The target was the polymerase nucleotidyl transferase domain-containing protein from Candidatus Uhrbacteria.

Target sequence, possibly a single domain: MTINEIRNRTKPVFAVNNVTFAGVFGSVARGEGTPSSDIDLLVALRGRRSLLDLIRLQRELEEVLQHRVDLIPIDSLHPRVKPQAMAELCDIYGQRPAL

Starting nanobody, numbered sequentially along the chain: QVQLQESGGGLVMTGGSLRLSCAVSGRTFSIKVMAWFRQAPGKEREFVSGMSWRMRLTYSADSVKDRFTISRDKTKNTVYLQMNSLKPEDTAVYYCAAAKIRLFIFPLTPEDIDYWGQGTQVTVSS

Computed backbone of the complex, before any changes:
Amino acid sequence: MTINEIRNRTKPVFAVNNVTFAGVFGSVARGEGTPSSDIDLLVALRGRRSLLDLIRLQRELEEVLQHRVDLIPIDSLHPRVKPQAMAELCDIYGQRPAL
Amino acid sequence: QVQLQESGGGLVMTGGSLRLSCAVSGRTFSIKVMAWFRQAPGKEREFVSGMSWRMRLTYSADSVKDRFTISRDKTKNTVYLQMNSLKPEDTAVYYCAAAKIRLFIFPLTPEDIDYWGQGTQVTVSS
Repeated sequence: MTINEIRNRTKPVFAVNNVTFAGVFGSVARGEGTPSSDIDLLVALRGRRSLLDLIRLQRELEEVLQHRVDLIPIDSLHPRVKPQAMAELCDIYGQRPAL
Repeated sequence: QVQLQESGGGLVMTGGSLRLSCAVSGRTFSIKVMAWFRQAPGKEREFVSGMSWRMRLTYSADSVKDRFTISRDKTKNTVYLQMNSLKPEDTAVYYCAAAKIRLFIFPLTPEDIDYWGQGTQVTVSS
């Protein structure tokens, strides 16, 4: 699955789930993905959200992508890890938040 | 399910270097994080360094961050800990660890770990 396919399929899901930014990590972002590769996503969300909200978002993304999704909220990353994450990321939705 | 086998421990002089290896086998598709922990005599297991399995994000404890580097070999399912500038206080049994945690949270605690290796002894002499 290409980055453009991921971008196109996920856009409606991000729009209705208060996502302000999303990017892709891992083998897919590095151009090393296979047809069966899991999709690793980093997201920023507006407002408060529960763990249940994140699980629902992940399931919706898995449905539209037809792949396993590993969904990582940006604010769950340790401050020393966040710059590394942003350097590895391929943007697919919205605008990068300030570090 | 997942087997972790450490190697590379031993005796080394203060200021020396060692590289630990952890061979990872079995059903690894659920693994999200690999880490090294250590346990000195009379102490609790403590987090040393960790990395995301697929995303190449790394984090090391402050006490070792300038001296130890975690890495992996893409082709061999092997995780390494490069230990430089070793000190006597680094003497411990070092454990390879794997976790299924969906969220990337560092540092890890032993309660976060799903799979442990058997451990390898590192002894740093004066």

All structures and binding changes described here were computed predictions, not laboratory measurements.

## Trial 1: positions 105 and 106

Two edits were made in the binder's CDR3, I to R at position 105 and F to G at position 106. In silico, the variant's affinity improved over that of the starting design, and it became the parent, the design on which further edits were made.

I105 had only grazed the target's S76, whereas R105 packed against it and formed a backbone-to-backbone hydrogen bond with target H78. Position 106 merely brushed target H78 and V81 with either residue. Binder P107 and R56 gained packing on target H78 and E88, respectively, while binder K32 lost its packing on target D70. Glycine's flexibility may have let the loop settle closer, but neither edit could be credited alone.

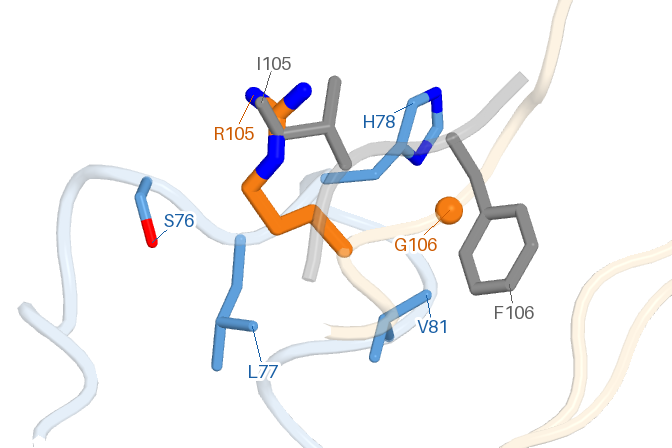
I to R at position 105 and F to G at position 106 are shown near target S76, L77, H78 and V81, with old side chains gray, new ones orange and target residues blue. Here and below, any dashes link polar atoms that lie close in one sampled model; the text follows the consensus of the predictions, so the two can differ.

## Trial 2: position 32

The edit K to L at position 32, in CDR1, was flagged as a possible loss of affinity, and the parent was kept. K32 had formed salt bridges with the target's D38 and D70, and the variant could not be placed reliably on the target. Leucine carries no charge, so it probably left these carboxylates short of a partner.

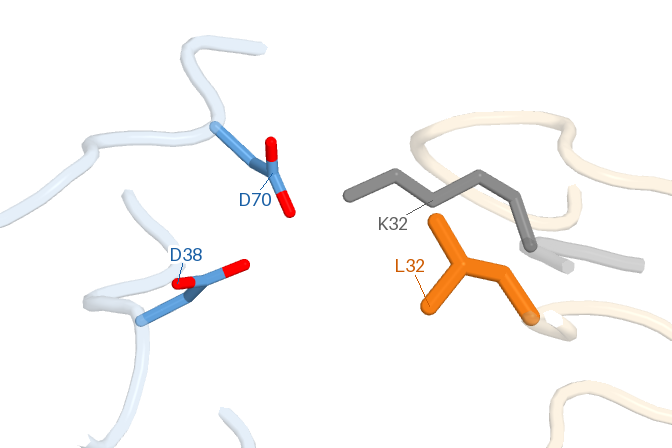
K to L at position 32 is shown with target D38 and D70.

## Trial 3: positions 54 and 105

R to K at position 54, in CDR2, together with R to L at position 105, likely made a poorer binder than the parent, and neither edit was retained.

R54 had formed salt bridges with the target's D38, D40 and D70. K54 reached D38 and D70 but missed D40, consistent with lysine's single amino group spanning fewer partners than arginine's broad guanidinium. L105 still packed on target S76 but lacked the backbone bond to H78. Binder R56 lost its packing on target E88, binder Y59 lost a hydrogen bond to target H78, and binder K74 approached the like-charged target R30. Either edit could have been responsible.

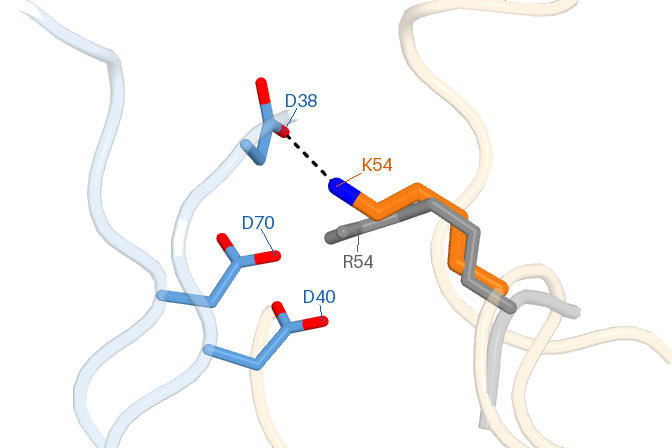
R to K at position 54 is shown with target D38, D40 and D70.

## Trial 4: position 54

Judged against the parent, R to W at position 54 conferred greatly diminished predicted binding and was rejected. No dependable pose emerged. Tryptophan is bulky and neutral and cannot replace salt bridges to the target's D38, D40 and D70, which suggested that this acidic cluster needed a positive charge.

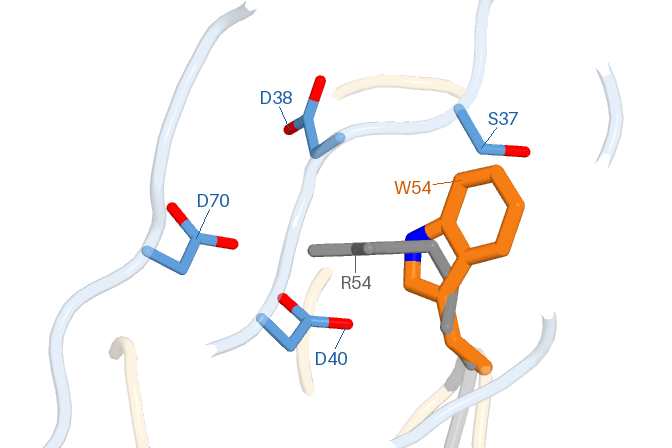
R to W at position 54 is laid onto the parent's pose near target D38, D40 and D70.

## Trial 5: position 57

With V in place of L at position 57, in CDR2, computed affinity declined sharply, so the parent stood. L57 had packed on V81, Q84 and A85, along a target helix, whereas the variant's placement was uncertain. Valine is also hydrophobic, but it is shorter and branches next to the backbone, so it may have failed to reach this surface.

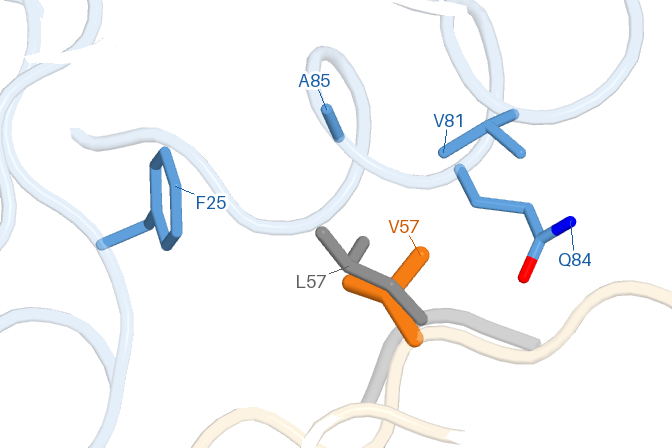
L to V at position 57 is laid onto the parent's pose near target F25, V81, Q84 and A85.

## Trial 6: position 106

G to L at position 106 raised a flag for a large predicted loss of affinity and was discarded. G106 had made only glancing contact with the target's H78 and V81, and the variant had no convincing pose. Those slight contacts did not explain the loss. Glycine may have permitted a backbone turn or a close approach that a large side chain hindered.

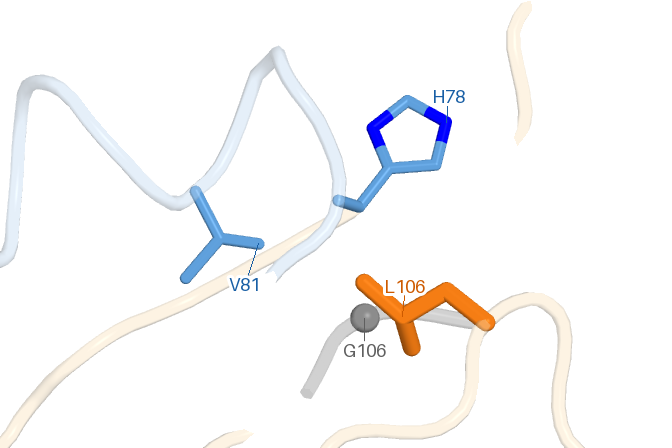
G to L at position 106 is laid onto the parent's pose beside target H78 and V81.

## Trial 7: position 59

Y to T at position 59, in CDR2, likely gave a far poorer binder than the parent and was dropped. Y59 had packed on the target's H78, R80 and V81 and hydrogen bonded to the first two. No reliable complex was obtained with threonine, which kept a hydroxyl group but was probably too short to cover this patch.

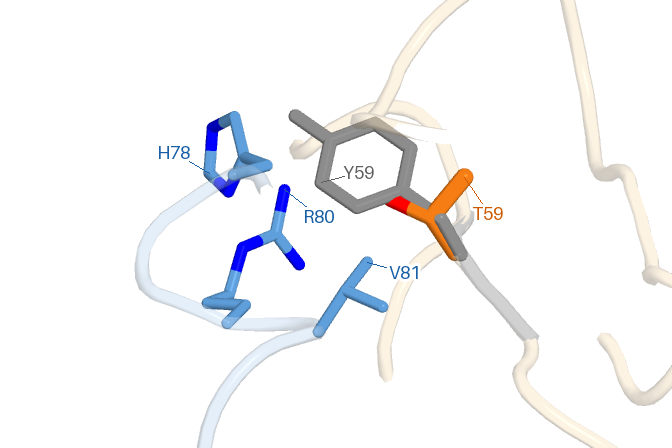
Y to T at position 59 is laid onto the parent's pose near target H78, R80 and V81.

## Trial 8: position 59

Compared with the parent, Y to W at position 59 greatly weakened predicted binding, and it was not kept. The variant again lacked a trustworthy pose. Tryptophan offered ample surface for packing, but its rigid double ring may have been too wide for the space beside the target's H78, R80 and V81.

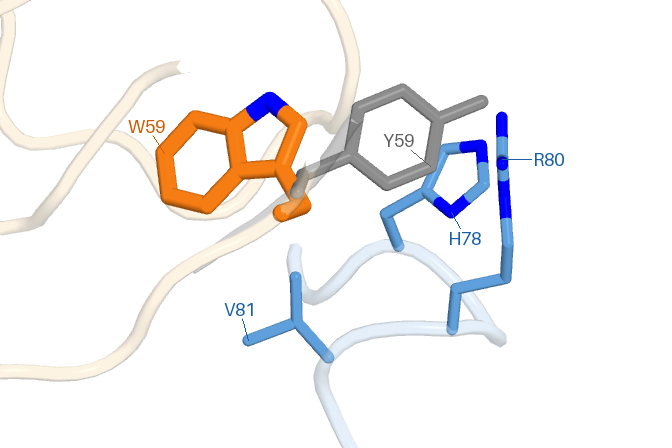
Y to W at position 59 is shown with target H78, R80 and V81.

## Trial 9: positions 32 and 105

K to R at position 32 was combined with R to Y at position 105. In silico, affinity fell far below that of the parent, which remained in place.

K32 had paired with the target's D38 and D70, and R105 had lain against target S76 with its backbone bonded to H78. The variant could not be positioned with confidence. Since arginine preserved the charge at position 32, its different shape or the stiff ring at position 105 may have been the obstacle.

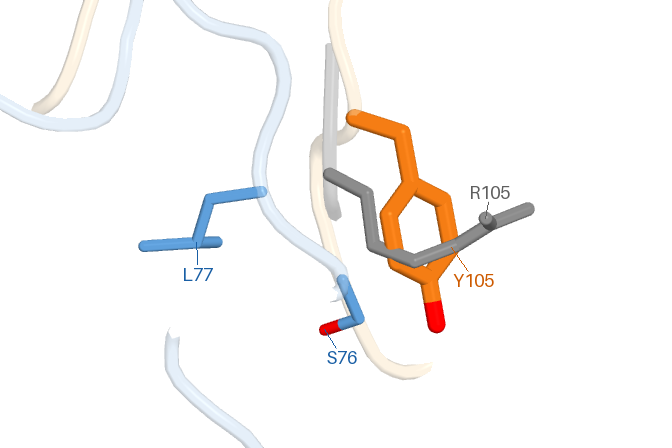
R to Y at position 105 is shown with target S76 and L77.

## Trial 10: positions 57 and 104

L to R at position 57, with F to Y at position 104 in CDR3, was flagged for a possible large drop in affinity, and both edits were discarded. L57 had rested on the target's V81, Q84 and A85, while F104 had only skimmed target L77 and V81. No credible pose was found. Both edits brought polar groups toward largely nonpolar surface, a plausible cost, but their effects were not separated.

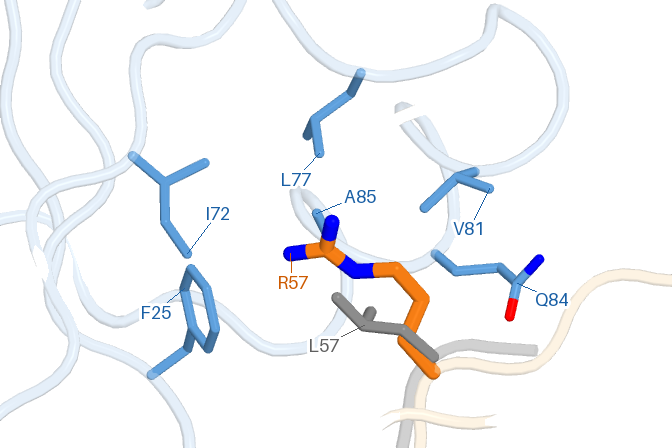
L to R at position 57 is laid onto the parent's pose near target F25, I72, V81, Q84 and A85.

## Trial 11: position 110

P to E at position 110, in CDR3, likely made a better binder, and this variant became the parent. Neither residue made a persistent contact with the target, so contacts did not explain the gain. Proline restricts the backbone, and replacing it with a flexible, charged residue may have altered the loop's shape indirectly.

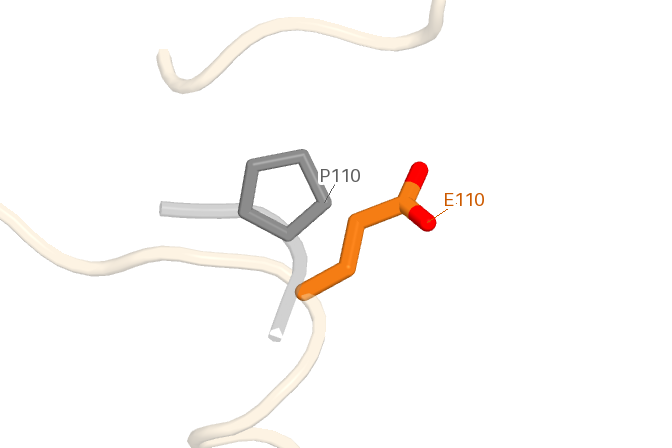
P to E at position 110 is shown with no target residue close enough to be drawn.

## Trial 12: positions 102 and 103

Two CDR3 edits, R to Y at position 102 and L to F at position 103, conferred much poorer predicted binding than the parent's and were rejected.

R102 had packed and formed a salt bridge with the target's D70 and hydrogen bonded to the backbone of V69, despite lying near the positive R68. Y102 instead packed on target I55. L103 had packed on target I72, whereas F103 met target L51, L54, L71 and P73. Binder K32 also lost its salt bridge to target D38. The aromatic pair seemed to draw the loop toward another hydrophobic patch, without making up for the contacts surrendered.

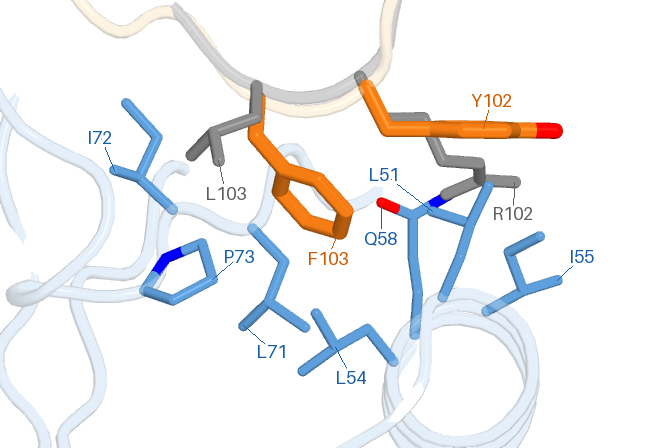
R to Y at position 102 and L to F at position 103 are shown near target L51, L54, I55, L71 and P73, with the parent laid onto the new pose.

## Trial 13: position 104

After the edit F to G at position 104, modelled affinity declined steeply, and the parent was retained. F104 had packed on the target's V81 in this parent, while the variant adopted no well-defined pose. Removing the ring eliminated hydrophobic bulk and freed the backbone, which may have left CDR3 poorly supported.

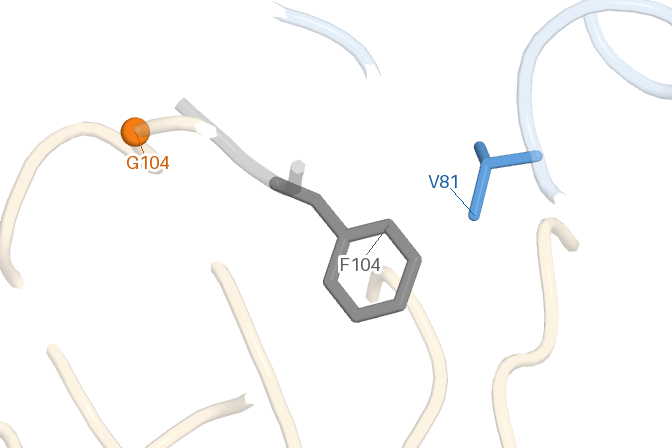
F to G at position 104 is laid onto the parent's pose beside target V81.

## Trial 14: positions 57 and 102

L to Y at position 57, with R to D at position 102, drew a flag for a large predicted affinity loss and was not carried forward. The variant's placement was unreliable. Tyrosine may have been too large for leucine's seat on the target's V81, Q84 and A85, and aspartate put a negative charge where R102 had paired with target D70. Either change could have sufficed.

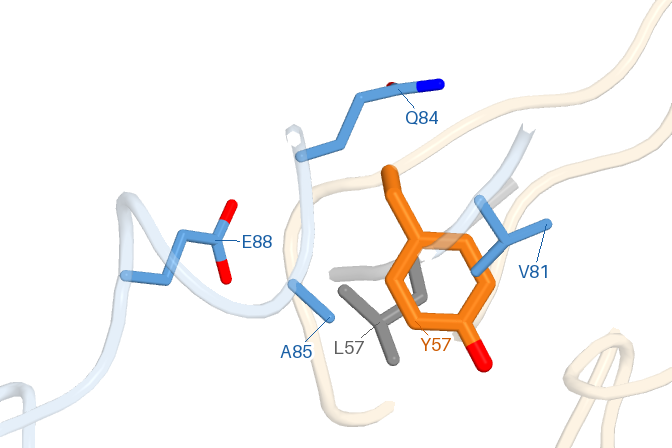
L to Y at position 57 is shown with target V81, Q84, A85 and E88.

## Trial 15: position 59

Y to L at position 59 likely produced a better binder than the parent, and the variant took its place.

L59 kept tyrosine's packing on the target's H78, R80 and V81 but gave up the hydrogen bond to R80. Alongside the threonine and tryptophan results, this suggested that a well-sized hydrophobic side chain mattered more than a hydroxyl group.

CDR3 contacts also shifted, as binder L103 gained packing on target D70 and binder R105 on target L77. Binder R102 lost its bonds to target V69 and D70, and binder F104 its packing on target V81, so those contacts were evidently dispensable in this variant.

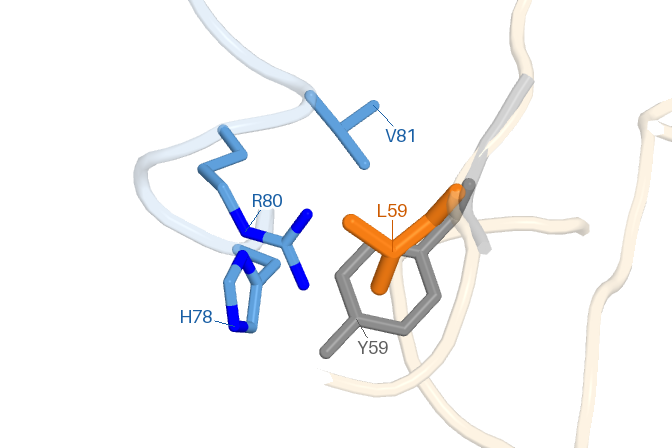
Y to L at position 59 is shown with target H78, R80 and V81.

## Trial 16: position 56

Judged against the parent, R to Y at position 56, in CDR2, greatly diminished predicted binding and was rejected.

R56 had packed on the target's R30 and E88, despite sharing R30's charge. Y56 kept both contacts, removed that repulsion and added a backbone hydrogen bond to E88. Binder R54 gained backbone bonds with target S27 and R30, and binder R102 packed on target D70. However, binder M55, L57 and L59 lost packing on target I72, V81 and H78, respectively. The ring appeared to shift CDR2, trading central packing for less useful polar contacts.

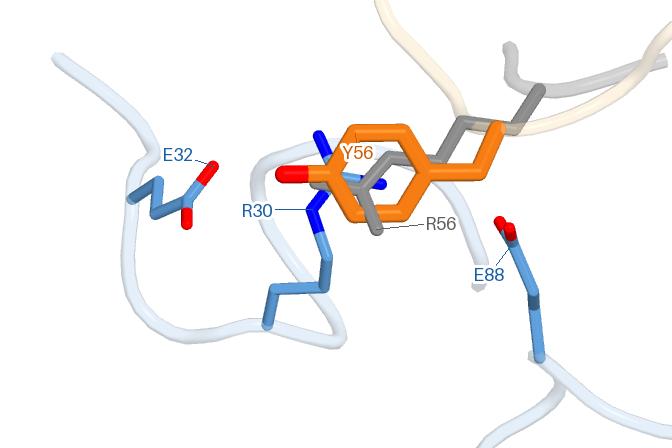
R to Y at position 56 is shown with target R30, E32 and E88.

## Trial 17: position 57

With L to R at position 57 as the sole edit, computed affinity dropped far below the parent's, and the edit was discarded. No reliable pose replaced leucine's packing on the target's V81, Q84 and A85. Arginine was thus poorly tolerated even without the second edit of trial 10, probably because a long, charged side chain did not suit this mostly nonpolar site.

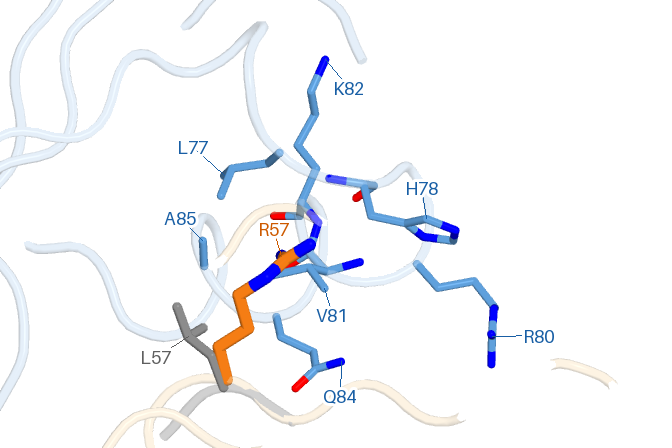
L to R at position 57 is laid onto the parent's pose near target L77, V81, Q84 and A85.

## Trial 18: positions 54 and 56

R to W at position 54, with R to L at position 56, was flagged for a possible severe loss of affinity, and the parent stayed. The variant could not be placed with any certainty. It lacked the charge that had bridged the target's D38, D40 and D70, as well as the arginine against target R30 and E88. Tryptophan at position 54 had already fared badly alone, so leucine's effect remained unknown.

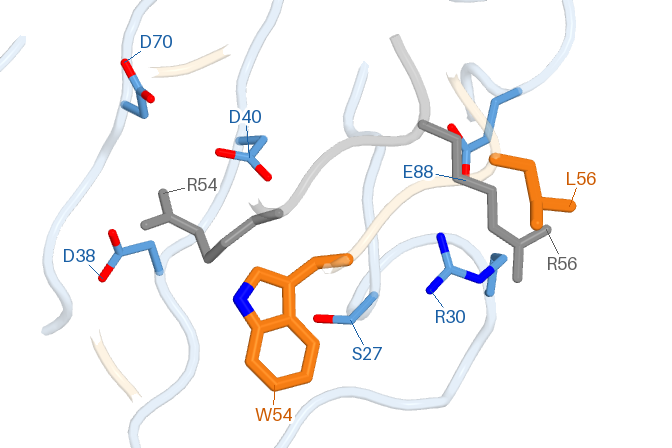
R to W at position 54 and R to L at position 56 are shown with target R30, D38, D40, D70 and E88.

## The resulting design

The best design came from trial 15 and carried Y to L at position 59, I to R at position 105, F to G at position 106 and P to E at position 110. Its predicted binding was far better than that of the starting design, and its interface was modelled with moderate confidence.

Final sequence: QVQLQESGGGLVMTGGSLRLSCAVSGRTFSIKVMAWFRQAPGKEREFVSGMSWRMRLTLSADSVKDRFTISRDKTKNTVYLQMNSLKPEDTAVYYCAAAKIRLFRGPLTEEDIDYWGQGTQVTVSS

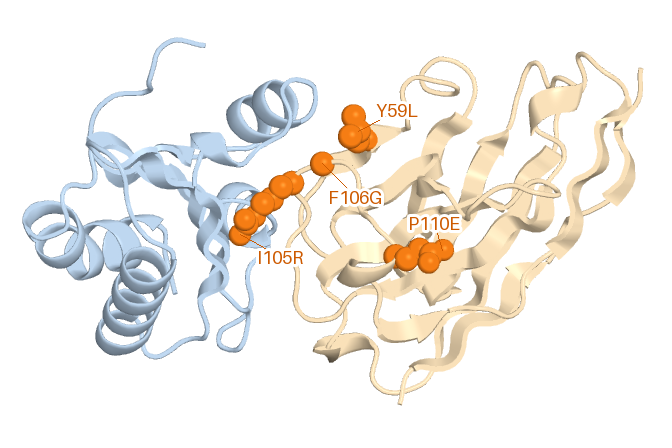
The whole final complex is shown with the target pale blue, the binder pale orange and the side chains that differ from the start as orange spheres.

The predictions favored positive charge facing the target's acidic cluster, with binder R54 spanning D38, D40 and D70 and binder K32 adding a salt bridge to D70. Beside this cluster, they favored medium-sized hydrophobic side chains, with binder L57 on target V81, Q84 and A85 and binder L59 on target H78, R80 and V81. Binder M55, never edited, packed on target F25, D40 and I72, and the likewise untested framework residue D62 paired with target R80. Arginine was preferred to tyrosine at binder position 56.

In CDR3, the favored arrangement had L103 on target D70 and I72, R105 along target S76, L77 and H78, and glycine at position 106. F104 and E110 were also preferred, although neither made a steady contact in the final complex.

The changes to avoid, on these predictions, were removing the charge at binder position 32 or 54, shortening or charging position 57, placing threonine or tryptophan at position 59, stripping the ring from position 104, and adding bulk at position 106.